User: The target is a lipocalin-like domain-containing protein from Cyanobacteriota.
Target sequence: MSVTKLEKAEADHGFIGIWHIYEMSEWDEDYFNMETQAYIEIQADNSGDFQFGLVSGYIDGYIEQTGDKERLSFTWEGQDEMDEANGSGWLELNGDDDVEGLIGFHMGDRSTFQAKRAS
Starting nanobody, numbered sequentially rather than by an antibody scheme: EVQLVESGGGLVQPGGSLRLSCAASGGTSDSNLMGWFRQAPGKEREFVAAINLNSGNTAYADSVKGRFTISADNSKNTAYLQMNSLKPEDTAVYYCAKKSSKRSFDWGQGTLVTVSS

Here is the predicted structure of the unmutated complex.
Amino acid sequence: MSVTKLEKAEADHGFIGIWHIYEMSEWDEDYFNMETQAYIEIQADNSGDFQFGLVSGYIDGYIEQTGDKERLSFTWEGQDEMDEANGSGWLELNGDDDVEGLIGFHMGDRSTFQAKRAS
Amino acid sequence: EVQLVESGGGLVQPGGSLRLSCAASGGTSDSNLMGWFRQAPGKEREFVAAINLNSGNTAYADSVKGRFTISADNSKNTAYLQMNSLKPEDTAVYYCAKKSSKRSFDWGQGTLVTVSS
């Protein structure tokens, strides 16, 4: 009986890294940077985390095709203003150092965002 | 148009305590978030503490955790910040804030806390 070895594929894509959020459609900077610099971080295995304001979550992501573009789609779970929350979202690259995307809450608000790669 | 009035600031020696109050009046808001920020001279405003008025859950900046306690009395529309074991680096103008929408905060005018010998 062979043992099936399942390893999470190491992604080779431009989403890996820490991205600083500088614009959101549903929140102003005084909220989304209130506690720390708002960010989303993507790891090589497409996991990660984000925080904006008092919203934070752990990301479980995967690459998918949307027309002619790739996006990193994800679900997340975490907190919204200290209460449990979860949702979904996605990122798309705008060149090497910029992303745009969406973070949404389960049965709740949805916000676009723009972010730059952290130096 | 929520109005926020802070009180309780003053001069205190290191190791001392102060209790700040923030009374909210007027306006309506869907948000249950109230909190405190502070700004020392020459520095950016920084988050101190927040409370979710509905759940009672709280969050604190690392620099004040274990020393400061935020609480609220919903019947008085008032939030409090109990500040213990005060240090000179806690010297700042303390601002009360209440989230008026998902997009922004309403701010008080601030109350000065000075921690000095």
All structures and binding outcomes here are computed predictions, not measurements.

Characterise the effect on binding of swapping the nanobody's Asn57 to Val and Thr58 to Ser.

Reply: Unfavourable: predicted binding suffers. In CDR2, Asn57 hydrogen-bonds to the target's Asp83 and Met82 backbone. Valine still rests against Met82, but its nonpolar side chain makes neither bond, which may explain the loss. Position 58 only grazes the target either way.

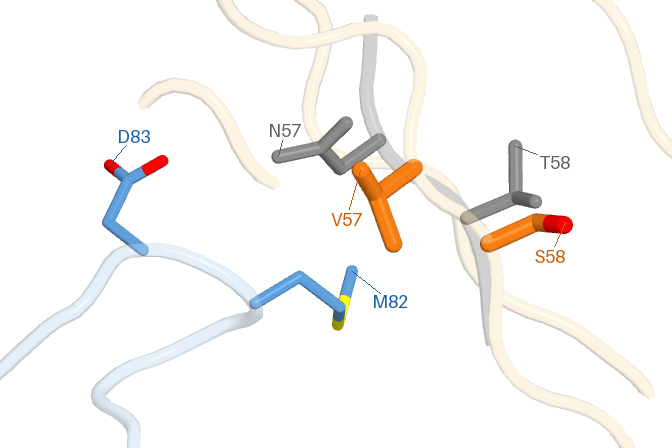
Asn57 to Val and Thr58 to Ser beside target Met82 and Asp83, with old side chains gray, new ones orange and target residues blue. Only one of the repeated predictions is pictured each time, with dashes for its possible hydrogen bonds; the description keeps to bonds found in a majority of the models.

User: Ser31 to Gly with Asn57 to Lys would impair the starting design's recognition of the target. True?

Reply: Not true; recognition is predicted to improve. Lys57 stays against target Met82 and trades the hydrogen bonds for a salt bridge with Asp83. Position 31 in CDR1 has no stable contact before or after, though its contribution cannot be separated. Both swaps carry forward into the best design so far.

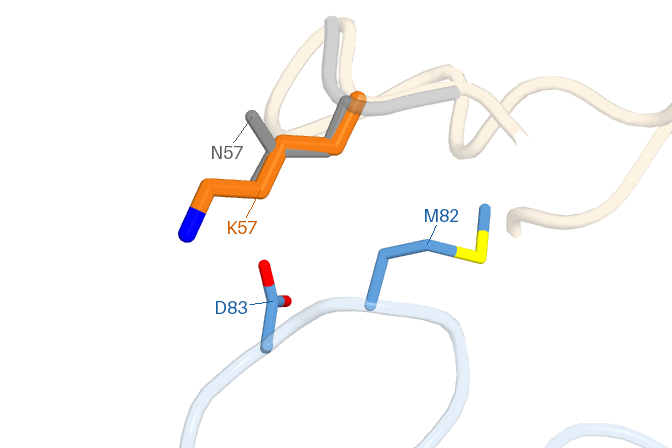
Asn57 to Lys beside target Met82 and Asp83.

User: Is adding Ala50 to Lys and Leu53 to Trp a help, a hindrance or neither?

Reply: A major hindrance, as modelled. In CDR2, Ala50 hardly reaches the target, whereas lysine forms a salt bridge with its Glu35. However, the binder's Ser55 and Lys57 lose their bonds to target Asp83. Neither residue at 53 makes a lasting contact, and which swap does the harm is unclear.

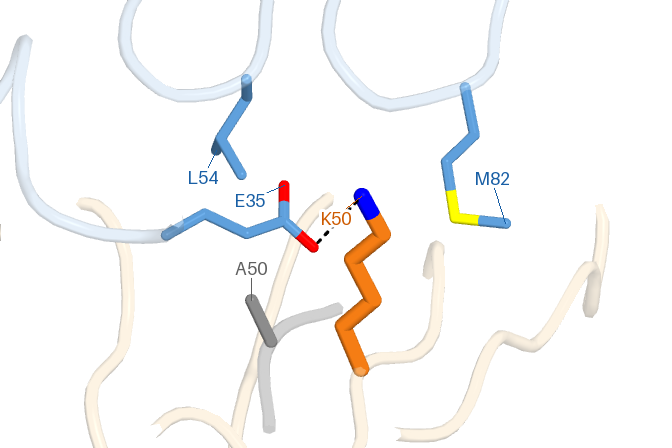
Ala50 to Lys beside target Glu35, Leu54 and Met82.

User: True or false: Thr28 to Ile with Arg103 to Gly would cost some binding.

Reply: True, much predicted binding is lost, and the nanobody sits differently. Arg103 in CDR3 bonds to the backbones of target Ser25 and Asp28 and pairs with Asp28's charge. Glycine keeps none of this, plausibly removing an anchor. Binder position 28 has no stable contact either way.

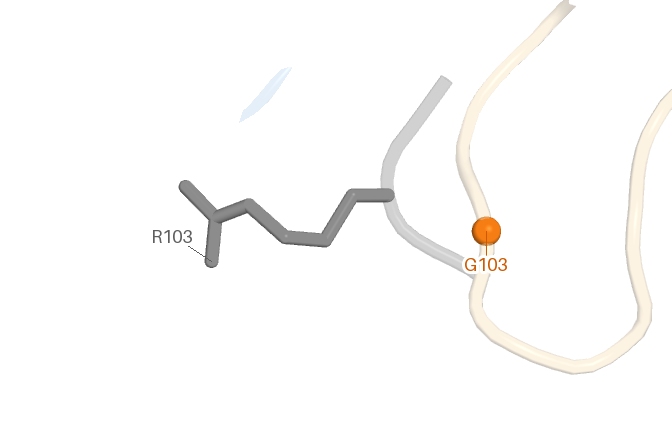
Arg103 to Gly, with the old binder laid onto the new pose.

User: Can a mutant with Ala50 to Lys and Arg103 to Gly out-bind the best design so far?

Reply: No, it is predicted to fall far short. No reliable binding arrangement emerges, so the new contacts are unknown. Losing arginine's hold on target Asp28 may again contribute.

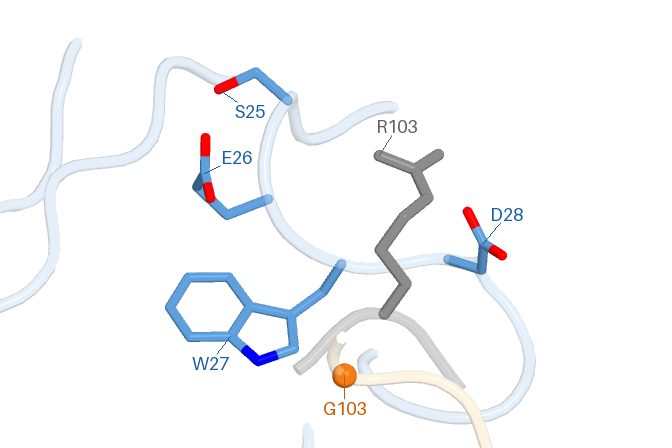
Arg103 to Gly laid onto the earlier pose, near target Ser25 through Asp28.

User: How do Leu33 to Arg and Arg103 to Gly affect binding?

Reply: Very unfavourably: computed binding drops sharply, and the mutant's placement is uncertain. Leu33 in CDR1 lies against target Leu54 and Glu81. A long, charged arginine may fit that partly greasy spot poorly, but Arg103 is lost too.

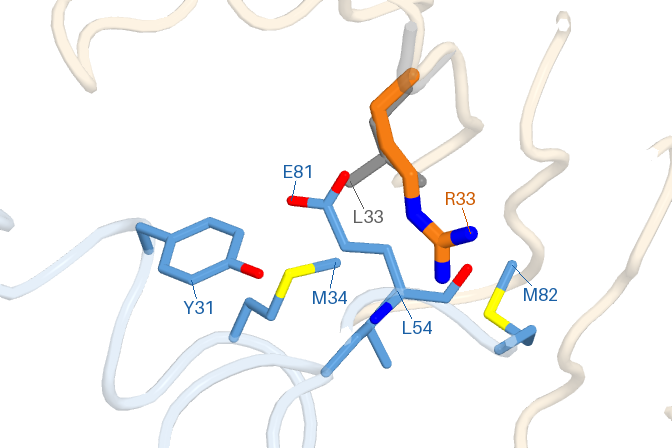
Leu33 to Arg laid onto the earlier pose, near target Leu54, Glu81 and Met82.

User: Arg103 to Ile with Ser104 to Arg would impair recognition. True?

Reply: True, predicted recognition is impaired. The nanobody shifts, and Ile103 meets target Ser56, Tyr58, Gly78 and Gln79 instead of Ser25 and Asp28. Ser104 brushes target Asp28 and Asp30, but Arg104 finds no steady partner, so moving the charge one place along does not appear to replace it.

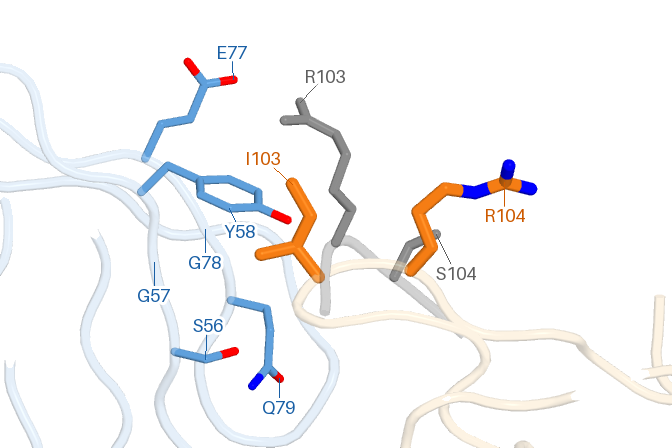
Arg103 to Ile and Ser104 to Arg near target Ser56, Tyr58 and Gln79, with the old binder laid onto the new pose.

User: What is your verdict on Ser55 to Thr with Phe105 to Thr: help, hindrance or neither?

Reply: A large predicted hindrance, with no dependable pose. Ser55 in CDR2 hydrogen-bonds to target Asp83, and Phe105 in CDR3 leans on target Tyr31 and Met34. Threonine branches close to the backbone and might sit awkwardly at either site.

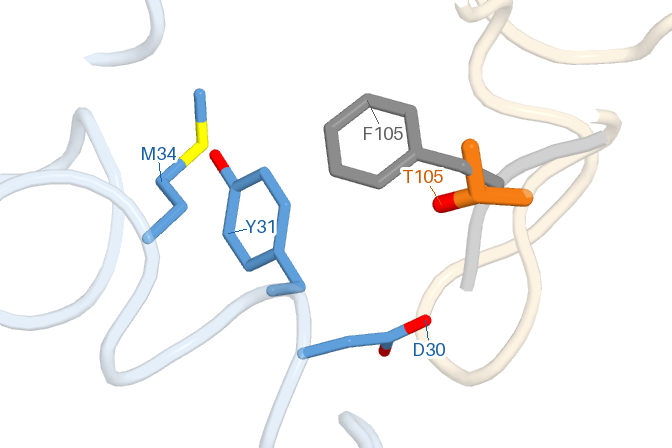
Phe105 to Thr laid onto the earlier pose, near target Asp30, Tyr31 and Met34.

User: True or false: Leu33 to Arg with Arg103 to Ile would cost binding.

Reply: True, the expected loss is large. The mutant cannot be placed reliably, but it gives up both the leucine against target Leu54 and the charge paired with target Asp28. Either could matter.

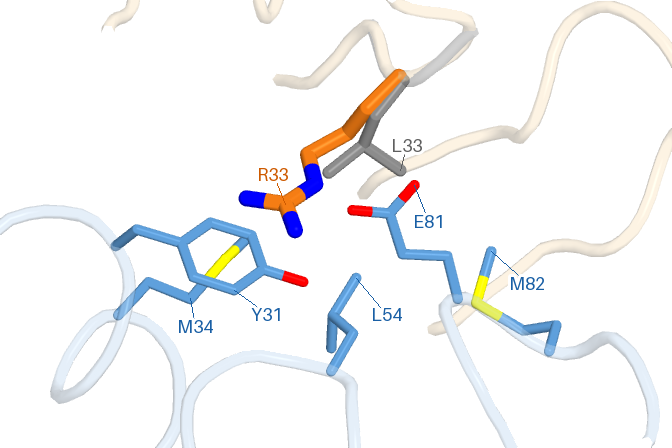
Leu33 to Arg laid onto the earlier pose, near target Tyr31, Leu54 and Glu81.

User: Can Lys57 to Arg with Lys102 to Pro out-bind the best design so far?

Reply: No, it falls far short in the prediction, without a clear pose. Lys102 in CDR3 forms salt bridges with target Glu26 and Asp109, and its backbone bonds to Trp27. Proline removes the charge and constrains the backbone, though the swap at 57 may also hurt.

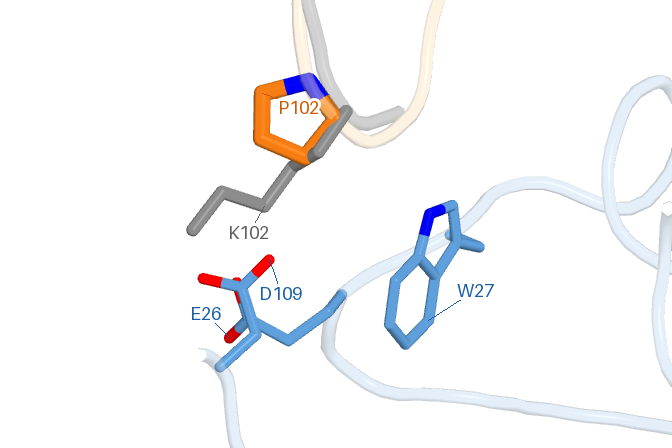
Lys102 to Pro laid onto the earlier pose, near target Glu26, Trp27 and Asp109.

User: Characterise the effect of Ile51 to Met with Ser104 to Ile.

Reply: Strongly unfavourable for modelled binding, with no trustworthy placement. Ile51 in CDR2 only skims target Met82, as Ser104 does target Asp28 and Asp30. Such light contacts do not explain the loss.

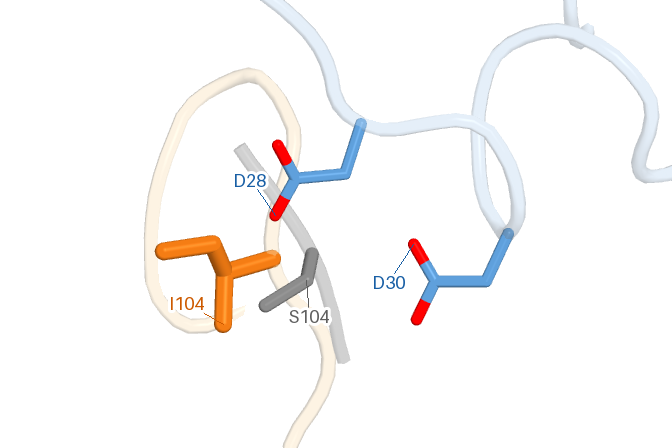
Ser104 to Ile laid onto the earlier pose, near target Asp28 and Asp30.

User: Asn54 to Ser with Lys57 to Arg would impair recognition. True?

Reply: True, and severely, by prediction. Arg57 loses lysine's contacts with target Met82 and Asp83, and the binder's Asn52 also lets go of Asp83. Binder position 54 has no stable contact either way. Positive charge alone seems insufficient at 57, although neither swap is isolated.

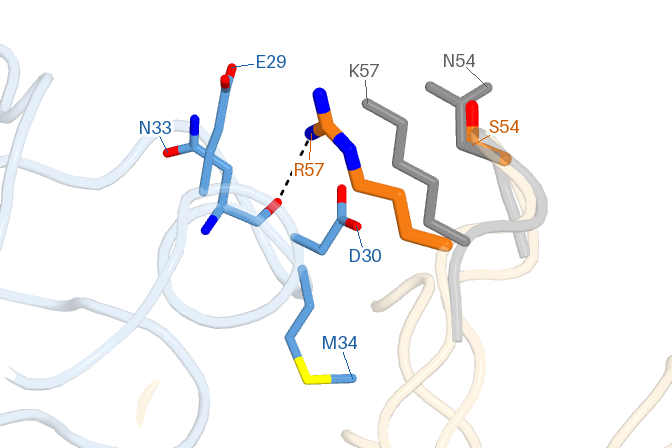
Lys57 to Arg and Asn54 to Ser with target Glu29, Asp30, Asn33 and Met34, the old binder laid onto the new pose.

User: Is Ala50 to Lys with Phe105 to Ala a help, a hindrance or neither?

Reply: A large help to predicted binding. Lys50 reaches further than alanine, lying against target Met82 and forming a salt bridge with Glu35. Ala105 keeps target Met34 and exchanges Tyr31 for Asp30. The binder's Asn32 and Leu33 gain backbone hydrogen bonds to target Glu81, although its Ser55 loses the bond to Asp83.

Both earlier Lys50 mutants fare badly, so that salt bridge is no guarantee. Removing the bulky ring may let the nanobody settle in a way that suits the lysine. Both swaps join the best design so far.

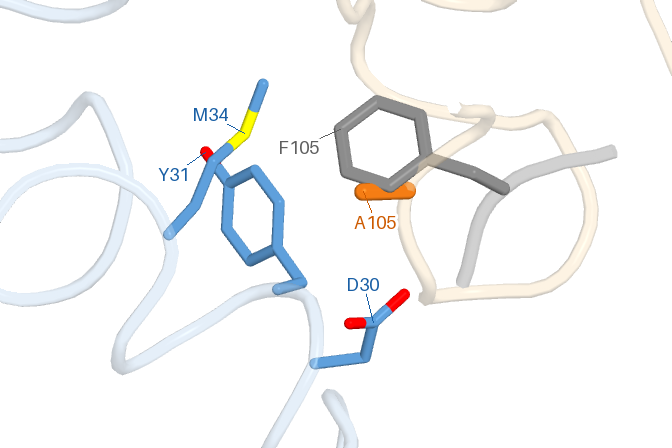
Phe105 to Ala beside target Asp30, Tyr31 and Met34.

User: True or false: Ala97 to Pro with Arg103 to Leu would cost this design binding.

Reply: True, computed binding falls steeply, leaving no credible pose. Arg103 now lies along target Glu26 and Trp27 and forms a salt bridge with Glu26, which leucine cannot do. Ala97 scarcely meets target Met34, but proline could distort the base of CDR3.

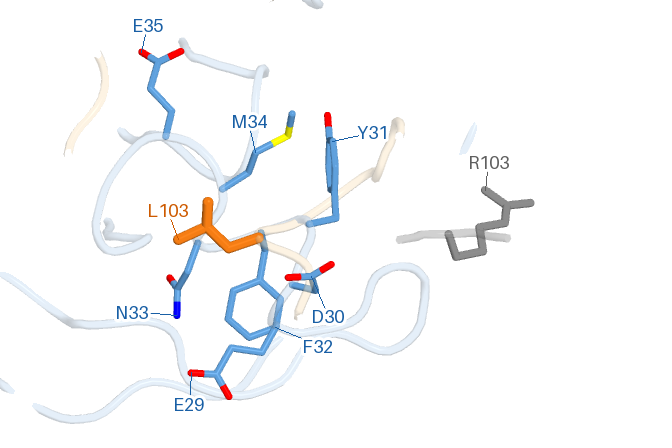
Arg103 to Leu laid onto the earlier pose, with target Glu29 through Glu35.

User: Can Lys50 to Glu with Ser104 to Ala out-bind the best design so far?

Reply: No, it is expected to fall far short, and its placement is unresolved. Glu50 would put a negative charge by target Glu35, probably turning attraction into repulsion. Alanine also removes the hydroxyl of Ser104, a residue that now hydrogen-bonds to target Asp28 and Asp30.

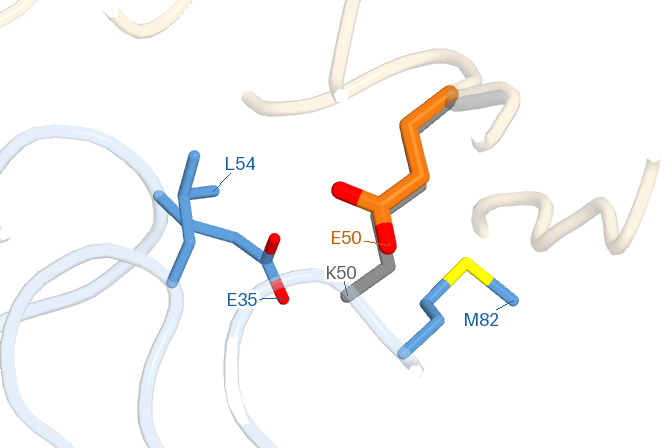
Lys50 to Glu laid onto the earlier pose, near target Glu35, Leu54 and Met82.

User: What effect do Thr58 to Pro and Ser104 to Met have?

Reply: A very unfavourable one: predicted binding suffers greatly, and no convincing pose emerges. Methionine cannot reproduce serine's side-chain hydrogen bonding to the target's aspartates. Thr58 only brushes target Met82, but proline might disturb the CDR2 backbone.

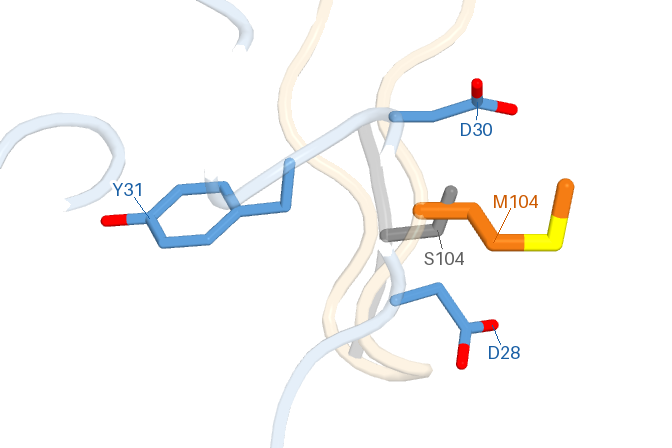
Ser104 to Met beside target Asp28, Asp30 and Tyr31.

User: Which design is best overall, and what does this target want from a binder?

Reply: The best combines Ser31 to Gly, Ala50 to Lys, Asn57 to Lys and Phe105 to Ala. It is predicted to bind far better than the start, with a confidently modelled interface.

Its sequence: EVQLVESGGGLVQPGGSLRLSCAASGGTSDGNLMGWFRQAPGKEREFVAKINLNSGKTAYADSVKGRFTISADNSKNTAYLQMNSLKPEDTAVYYCAKKSSKRSADWGQGTLVTVSS

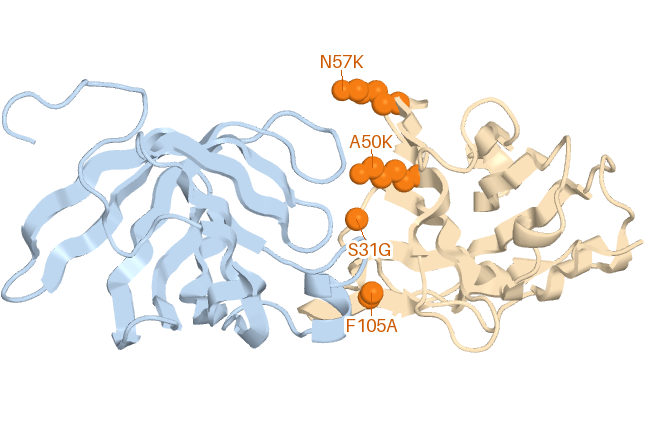
The final complex, with the target pale blue, the binder pale orange and side chains that differ from the start as orange spheres.

The predictions favour well-placed positive charges and hydrogen-bond donors against this acidic site, which is mostly loops. The binder's Lys50 pairs with target Glu35 and its Arg103 with Glu26, while its Ser104 bonds to Asp28 and Asp30, and its Asn52 to Glu81 and Asp83. Lysine is favoured at 57, where it ends up bonding to the backbone of target Met82.

They also favour nonpolar contact around the target's Met34, supplied by the binder's Phe37, Trp107 and small Ala105, and around target Leu54 and Met82, supplied by Leu33.

They disfavour mutants that replace Arg103, reverse the charge at 50, enlarge Ser104, put arginine at 33 or 57, or add proline at 58, 97 or 102. Because every mutant carries two swaps, these preferences for individual positions remain inferences.